# Nanobody substitutions against a DUF1902 domain-containing protein

The target is a DUF1902 domain-containing protein from Pedobacter.

Target sequence: MKLSDYPSNKTVFSTIYVTRKNAPLTYVSIDEDGDIQALSDDEAEMEEAVIITVEQLLSIDPSLKTIDDIHNGASYDKDPESDIWVKS

Starting nanobody, numbered sequentially along the chain: QVQLQESGGGLVQAGGSLRLSCAASGHRIKYLTVGWFRQAPGKEREFVGAINRIFGTTSYADSVKDRFTISRDNAKNTVYLEMNNLKPEDTAVYYCAARKFDADSLDSPSAYDYWGQGTQVTVSS

Modelled complex:
Amino acid sequence: MKLSDYPSNKTVFSTIYVTRKNAPLTYVSIDEDGDIQALSDDEAEMEEAVIITVEQLLSIDPSLKTIDDIHNGASYDKDPESDIWVKS
Amino acid sequence: QVQLQESGGGLVQAGGSLRLSCAASGHRIKYLTVGWFRQAPGKEREFVGAINRIFGTTSYADSVKDRFTISRDNAKNTVYLEMNNLKPEDTAVYYCAARKFDADSLDSPSAYDYWGQGTQVTVSS
């Protein structure tokens, strides 16, 4: 399964560092309930959390399209210099 | 795989303080929920406290609230348990445990998938 297989309005938990401050995305996870988190290395406070869509997430980081084994309980780390996602 | 190693245990007098460390490898500690448990001889493993993944919100058992503090150092990939005003009843083997995702209840050992080997804390009168 790919992230693009979700409805385009599927919600994603992220932070202002990713969405407004151009911080590189370094972590994506899907919990057992199917809730998606997409985060940078920044130390975020809860007040800095934002909700976006899968469509917005894929616009922010198109390298996410290379992940083809998405499932509930999966997590992925990316080295921002290589754009390679590794299951973690 | 996630691996956890506790350290910092020892003998301390009542009223004293001690800091335990839980060093993680194989996963970034920022994305782990980490719980502390303890087991005294002849007793079941007891929840002490936990720190949630990502934002690091903490929770504590009533018996240690206001005396113990859990903190996280993401650069060292380590969670700490700072124990103040120690009492003889705090004597136990202390374990750190981890899970990759959020859970409804963090006070059960069954909620955690990865366990350290434990460190002994002994509080003398």

All structures and outcomes here are model predictions, not experimental results.

## p.Tyr31Ser + p.Lys100Glu

In the binder's CDR1, Tyr31 rests against target Tyr27 and Leu39 and hydrogen-bonds to the Ser40 backbone. In CDR3, Lys100 bonds to the backbone of target Ser88.

The predicted consequence for complex formation is a large loss against the starting design. No reliable pose emerges. Serine offers little packing surface, and glutamate may be repelled by this acidic target.

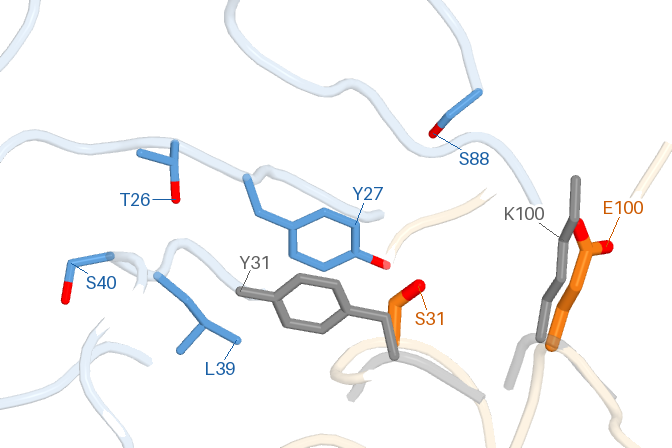
p.Tyr31Ser + p.Lys100Glu near target Tyr27, Leu39, Ser40 and Ser88, with old side chains gray, new ones orange and target residues blue. Dashes in these pictures mark polar contacts in a single prediction; the text follows the consensus of the predictions, so the two can differ.

## p.Tyr31Lys + p.Phe55Ser + p.Lys100His

Binder Tyr31 and Lys100 change again, along with CDR2's Phe55, which lies against target Phe13, Ala44, Glu45 and Met46.

The binder's modelled hold on the target loosens sharply, and its placement is uncertain. Removing the Phe55 ring plausibly uncovers a hydrophobic patch, though the other substitutions may contribute.

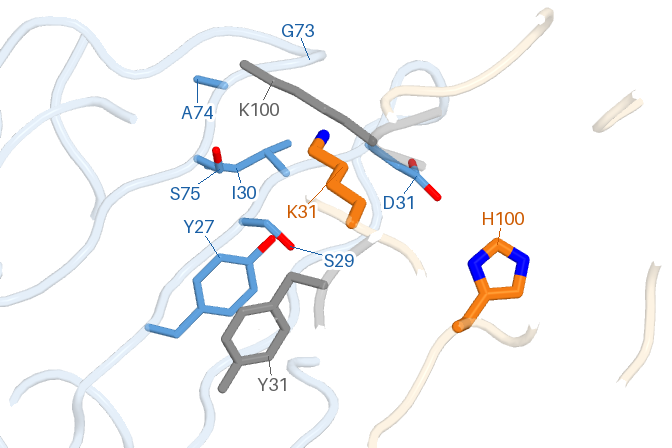
p.Tyr31Lys + p.Lys100His, with target Tyr27, Ser29, Asp31 and Gly73.

## p.Tyr31Asn + p.Arg99Thr

Binder Tyr31 spans target Tyr27, Leu39 and Ser40, while Arg99 in CDR3 only grazes target Glu32.

Predicted binding holds about steady, and the starting design stays. Asn31 keeps only target Tyr27, and Thr99 makes no lasting contact. New packing by binder His27 and Arg28 may compensate. A ring at position 31 thus seems dispensable.

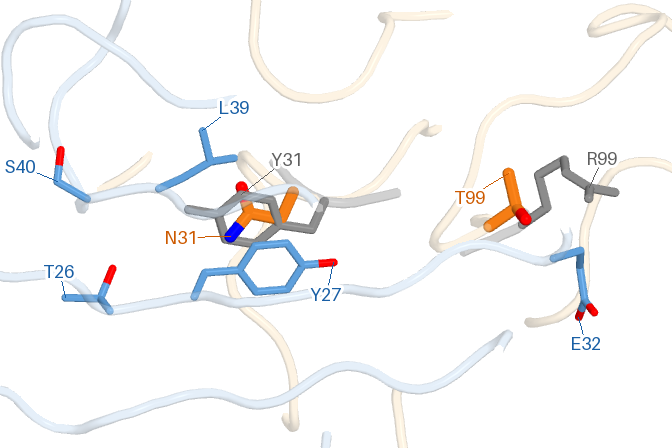
p.Tyr31Asn + p.Arg99Thr, with target Tyr27, Glu32, Leu39 and Ser40.

## p.Tyr31Arg + p.Ser108Asp

Binder Tyr31, on target Tyr27, Leu39 and Ser40, changes together with Ser108, a CDR3 residue without stable target contact.

Predicted recognition of the target improves, and this variant becomes the best design so far. Arg31 keeps the Tyr27 packing and Ser40 backbone bond, adding a hydrogen bond to target Thr26 and a salt bridge to Asp41. Binder Arg72 also pairs with target Glu43, while Asp108 stays unengaged. Arginine's long stem and charged tip likely suit an aromatic surface bordered by acid, although its effect is not isolated.

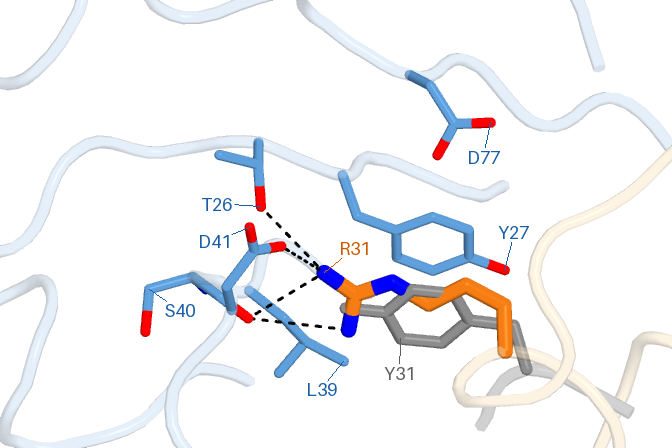
p.Tyr31Arg, with target Thr26, Tyr27, Ser40 and Asp41.

## p.Lys30Phe + p.Asp102Tyr

Binder Lys30 in CDR1 leans on target Asp41 and bonds to its backbone. Asp102 in CDR3 hydrogen-bonds to target Gln37.

The prediction is a much worse binder than the best design so far, with no dependable pose. Phenylalanine offers neither charge nor hydrogen bonding to the target's acidic Asp41–Glu43 loop, and tyrosine may crowd position 102.

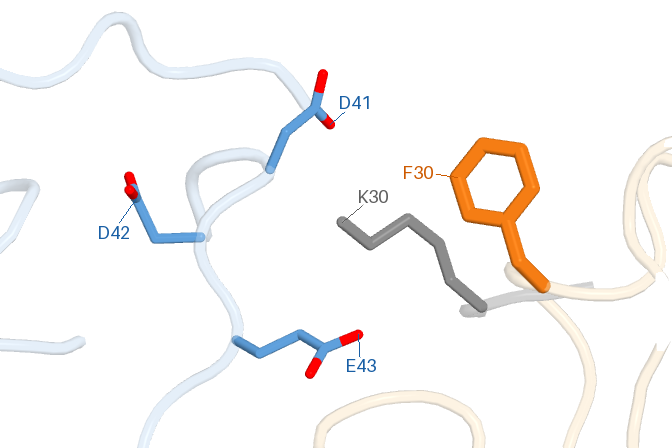
p.Lys30Phe, with target Asp41, Asp42 and Glu43.

## p.Arg28Lys + p.Lys30Tyr + p.Arg31Leu

These binder CDR1 residues converge on target Asp41: Arg28 and Arg31 form salt bridges with it, and Lys30 bonds to its backbone.

The modelled complex seems far more loosely bound. Lys28 preserves its salt bridge and Tyr30 bonds to the target's Ser40 and Asp41 backbone, but Leu31 retains only the Tyr27 packing. The binder's Arg72 also loses target Glu43. Reduced positive charge beside the acidic loop is a likely cause.

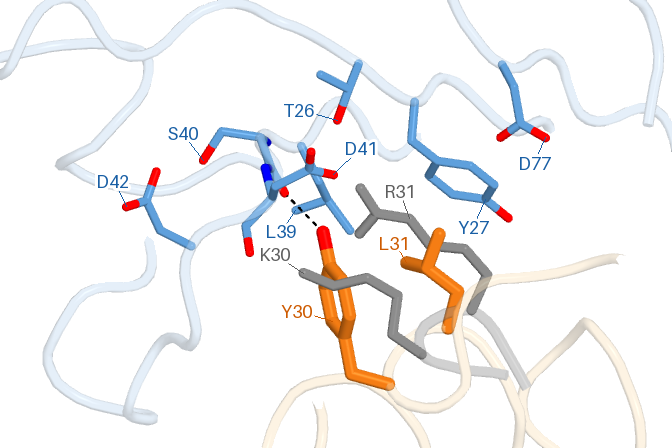
p.Arg31Leu + p.Lys30Tyr, with target Tyr27, Ser40 and Asp41.

## p.Arg28Ser + p.Arg31Tyr + p.Asn52Glu

Binder Arg28 and Arg31 both pair with target Asp41. Asn52 in CDR2 has no regular partner on the target.

For complex formation, the predicted result is a large loss. Ser28 and Glu52 make no steady contact, and the restored Tyr31 only packs on target Tyr27. Losing both salt bridges to Asp41 probably accounts for much of the decline.

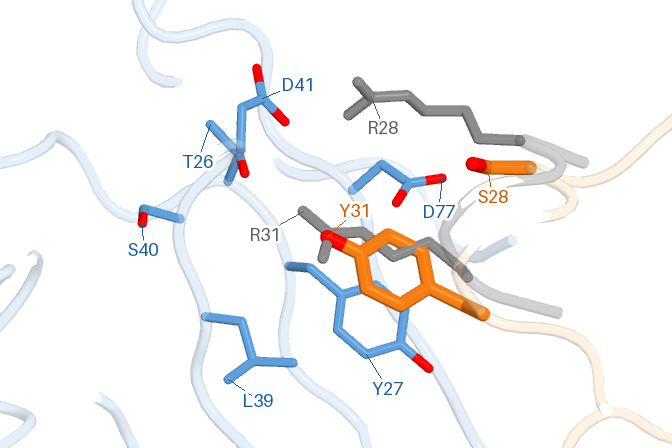
p.Arg31Tyr + p.Arg28Ser, with target Tyr27, Ser40, Asp41 and Asp77.

## p.Asn52Glu + p.Ser110Asp

Neither binder Asn52 nor Ser110, in CDR3, touches the target consistently.

The binder's predicted hold is essentially unchanged, and the pair is not kept. Both new acids stay out of contact, which may be why an acidic target tolerates them. Glu52 therefore seems an unlikely cause of the previous decline.

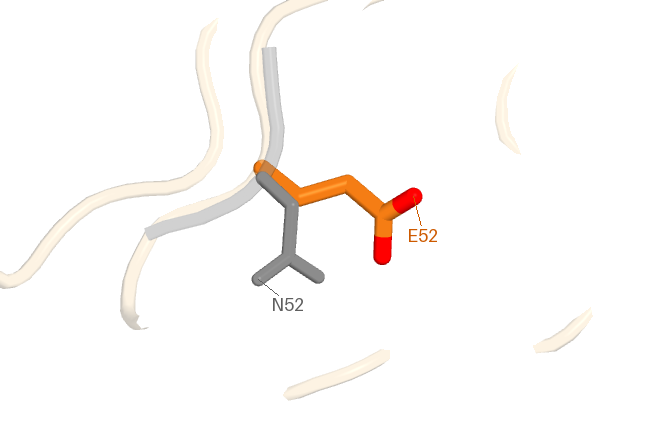
p.Asn52Glu, with no target residue close enough to draw.

## p.Ile54Thr + p.Ala103Ser + p.Ala111Asp

Binder Ile54 in CDR2 sits against target Phe13. The CDR3 residues Ala103 and Ala111 lack steady target contacts.

Predicted binding improves, and all three substitutions carry forward. Thr54 still meets Phe13 and adds a hydrogen bond to target Gln37, while binder Asp102 loses its own. Ser103 and Asp111 remain unengaged. Binder Arg31 trades target Thr26 for Leu39, and Arg53 bonds to target Ser29. Threonine, with a methyl and a hydroxyl, may suit this boundary between nonpolar and polar surface, but the credit belongs to the set.

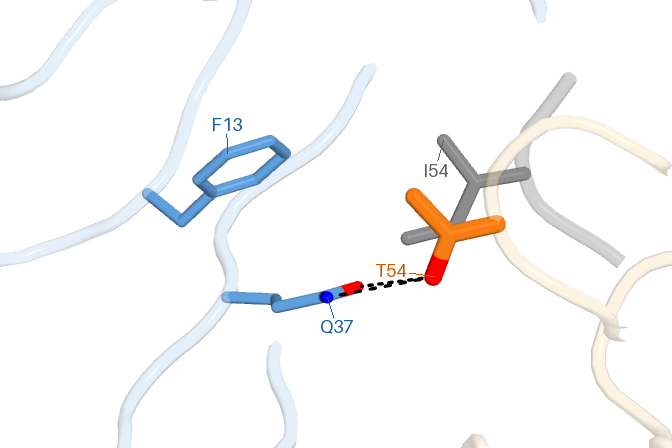
p.Ile54Thr, with target Phe13 and Gln37.

## p.Asn52Glu + p.Ser105His

Binder Asn52 and Ser105, in CDR3, both lack a lasting contact with the target.

In this variant, predicted recognition is better than in the best design so far, which it replaces. Neither new side chain engages the target. Binder Phe101 shifts from target Ile30 to Ser29, and Arg53 releases target Gln37. The contacts do not explain the gain; an indirect effect on loop shape is possible.

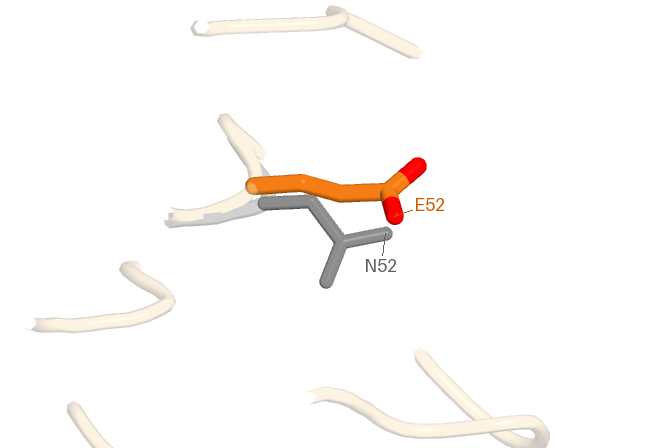
p.Asn52Glu, with no target residue within drawing range.

## p.Thr54Gly + p.Phe55Tyr + p.Arg99Lys

Binder Thr54 bonds to target Gln37, Phe55 covers the patch around target Phe13 and Met46, and Arg99 now forms a salt bridge with target Glu32.

This is predicted to be a far worse binder, and no convincing pose is found. Glycine removes a hydrogen-bonding side chain and may make CDR2 floppier, while tyrosine's hydroxyl may fit the patch poorly. Lysine at least preserves the charge at 99.

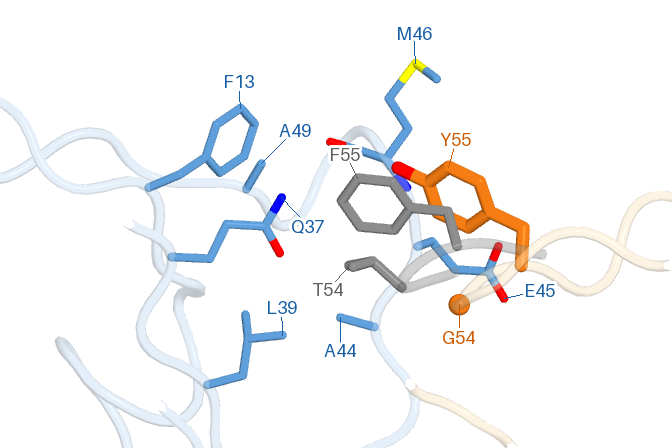
p.Phe55Tyr + p.Thr54Gly, with target Phe13, Gln37, Ala44 and Met46.

## p.Arg31Ile + p.Phe101Met

Binder Arg31 engages target Tyr27, Leu39, Ser40 and Asp41. Phe101 in CDR3 lies across target Ser29, Asp31, Glu32 and Gly73.

The computed complex looks much more loosely bound, with no trustworthy arrangement. Isoleucine cannot form arginine's salt bridge, and flexible methionine may cover the target less well than a flat ring.

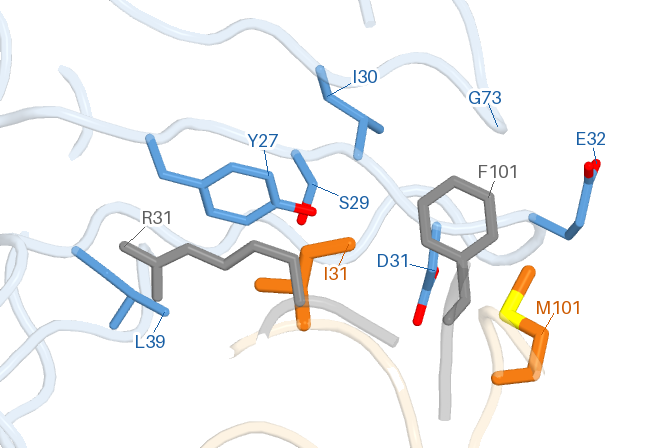
p.Phe101Met + p.Arg31Ile, with target Tyr27, Ser29, Asp31, Leu39 and Gly73.

## p.Arg28His + p.Phe101Trp

Binder Arg28 pairs with target Asp41, and Phe101 covers the surface from target Ser29 to Gly73.

The expected effect on complex formation is a large loss. His28 only brushes target Asp77, and binder Lys30 switches its salt bridge from target Glu43 to Asp41. Trp101 keeps target Asp31 and Gly73 but leaves Ser29 and Glu32 for Ala74 and Ser75. Both the lost charge and the displaced ring may matter.

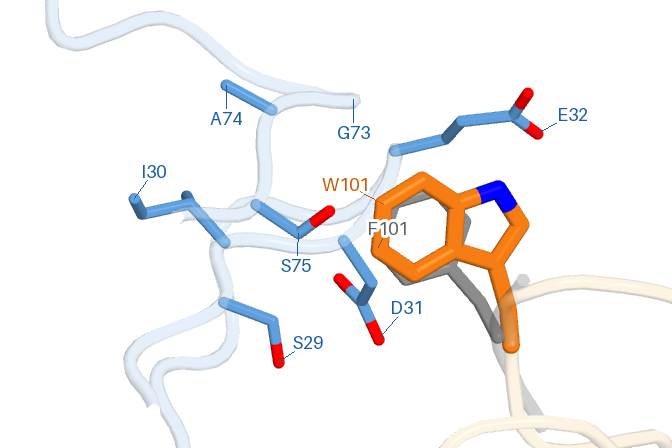
p.Phe101Trp, with target Ser29, Asp31, Gly73, Ala74 and Ser75.

## p.His27Ser + p.Phe101Tyr

Binder His27 in CDR1 rests on target Ser88, and Phe101 on target Ser29, Asp31, Glu32 and Gly73.

The binder's predicted hold loosens greatly. Ser27 makes no lasting contact. Tyr101 keeps target Asp31 and Gly73 and bonds to the latter's backbone, yet loses Ser29 and Glu32. Binder Lys30 again swaps target Glu43 for Asp41. A new hydrogen bond apparently does not repay the lost contacts.

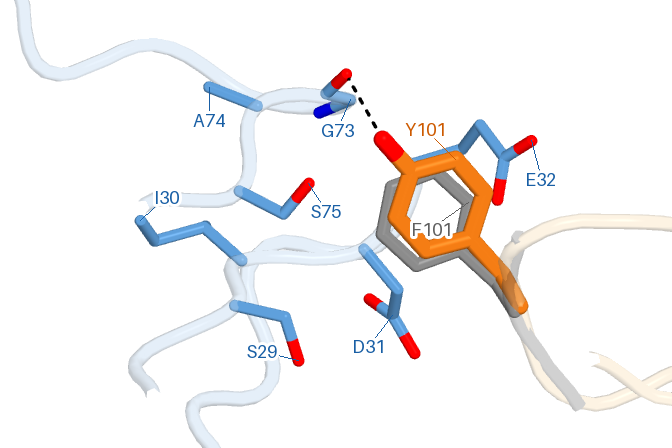
p.Phe101Tyr, with target Ser29, Asp31, Glu32 and Gly73.

## p.Arg53Leu + p.Phe101Glu

Binder Arg53 in CDR2 hydrogen-bonds to target Tyr27 and Ser29, next to the surface that Phe101 covers.

Predicted binding weakens severely, and the pose is unresolved. Leucine cannot make those bonds, and glutamate would likely be repelled by target Asp31 and Glu32.

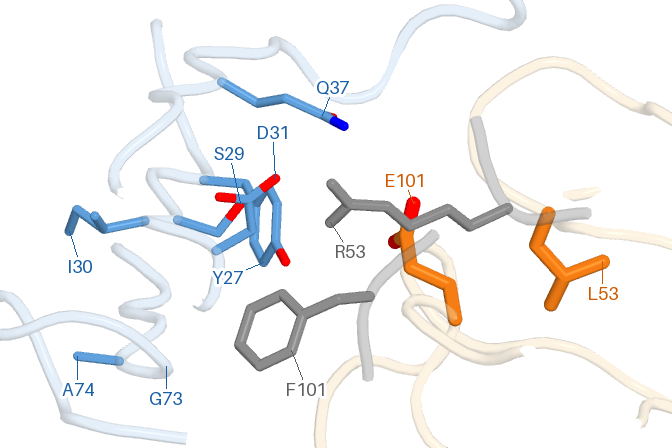
p.Phe101Glu + p.Arg53Leu, with target Tyr27, Ser29, Asp31 and Gly73.

## p.Arg31Pro + p.Phe55Trp

Binder Arg31 reaches from target Tyr27 to Asp41, while Phe55 sits against target Phe13, Ala44, Glu45 and Met46.

Modelled recognition is far poorer than in the best design so far, and the binder finds no clear placement. Proline removes the charge and may distort CDR1, while tryptophan may be too large for the patch.

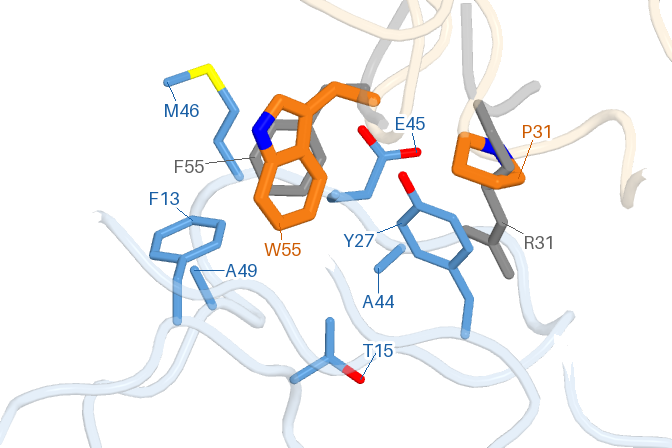
p.Phe55Trp + p.Arg31Pro, with target Phe13, Tyr27, Ala44 and Met46.

## p.Lys30Arg + p.Phe55Glu + p.Phe101Ser

Binder Lys30 bonds to the target's Asp41 backbone and pairs with Glu43. Phe55 and Phe101 supply aromatic packing near target Met46 and Gly73, respectively.

The prediction is a much worse binder without a reliable pose. Arg30 conserves the charge, so the likelier causes are the missing rings and an acid placed beside target Glu45.

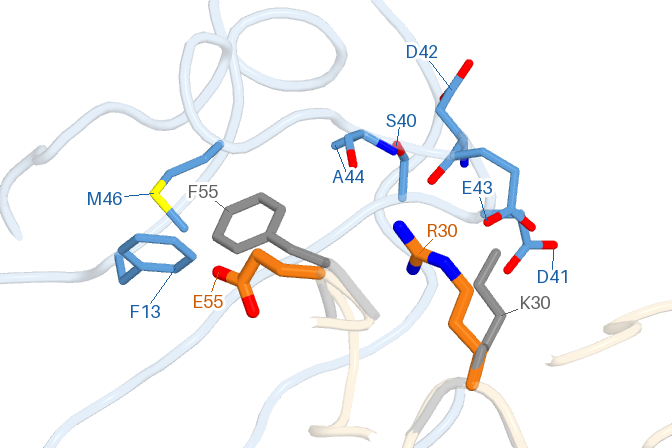
p.Lys30Arg + p.Phe55Glu laid onto the earlier design's pose, with target Phe13, Asp41, Glu43 and Met46.

## The final design

The best design overall carries p.Tyr31Arg + p.Asn52Glu + p.Ile54Thr + p.Ala103Ser + p.Ser105His + p.Ser108Asp + p.Ala111Asp. It is predicted to bind far better than the start, with a confidently modelled interface.

Final sequence: QVQLQESGGGLVQAGGSLRLSCAASGHRIKRLTVGWFRQAPGKEREFVGAIERTFGTTSYADSVKDRFTISRDNAKNTVYLEMNNLKPEDTAVYYCAARKFDSDHLDDPSDYDYWGQGTQVTVSS

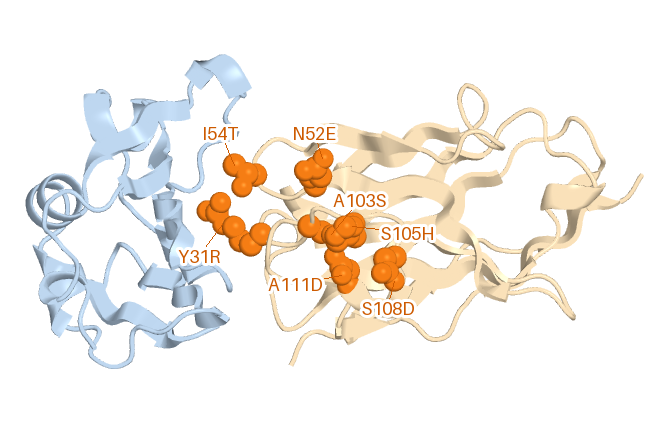
The final complex, with the target pale blue, the binder pale orange and side chains that differ from the start as orange spheres.

## What this target wants from a binder

The predictions favor a positively charged CDR1 facing the target's acidic loop: Arg28 and Arg31 on target Asp41, and Lys30 on target Glu43. Arginine suits position 31 because it can also pack against target Tyr27 and Leu39.

They also favor phenylalanine at binder position 55, against target Phe13 and Met46, and at 101, against target Ser29, Asp31, Glu32 and Gly73. Every variant replacing either ring fares far worse, even with tyrosine or tryptophan, although each carries other substitutions too.

Around these, the favored binder places Arg53 on target Tyr27 and Ser29, Thr54 on target Gln37, framework Asn74 on target Glu43, Arg99 on target Glu32, and His27 and Lys100 on target Ser88.

The predictions argue against stripping charge from CDR1, resizing the two rings, or facing the target's acids with more acids. Added negative charge appears tolerated where it makes no contact, as at binder positions 52, 108, 110 and 111.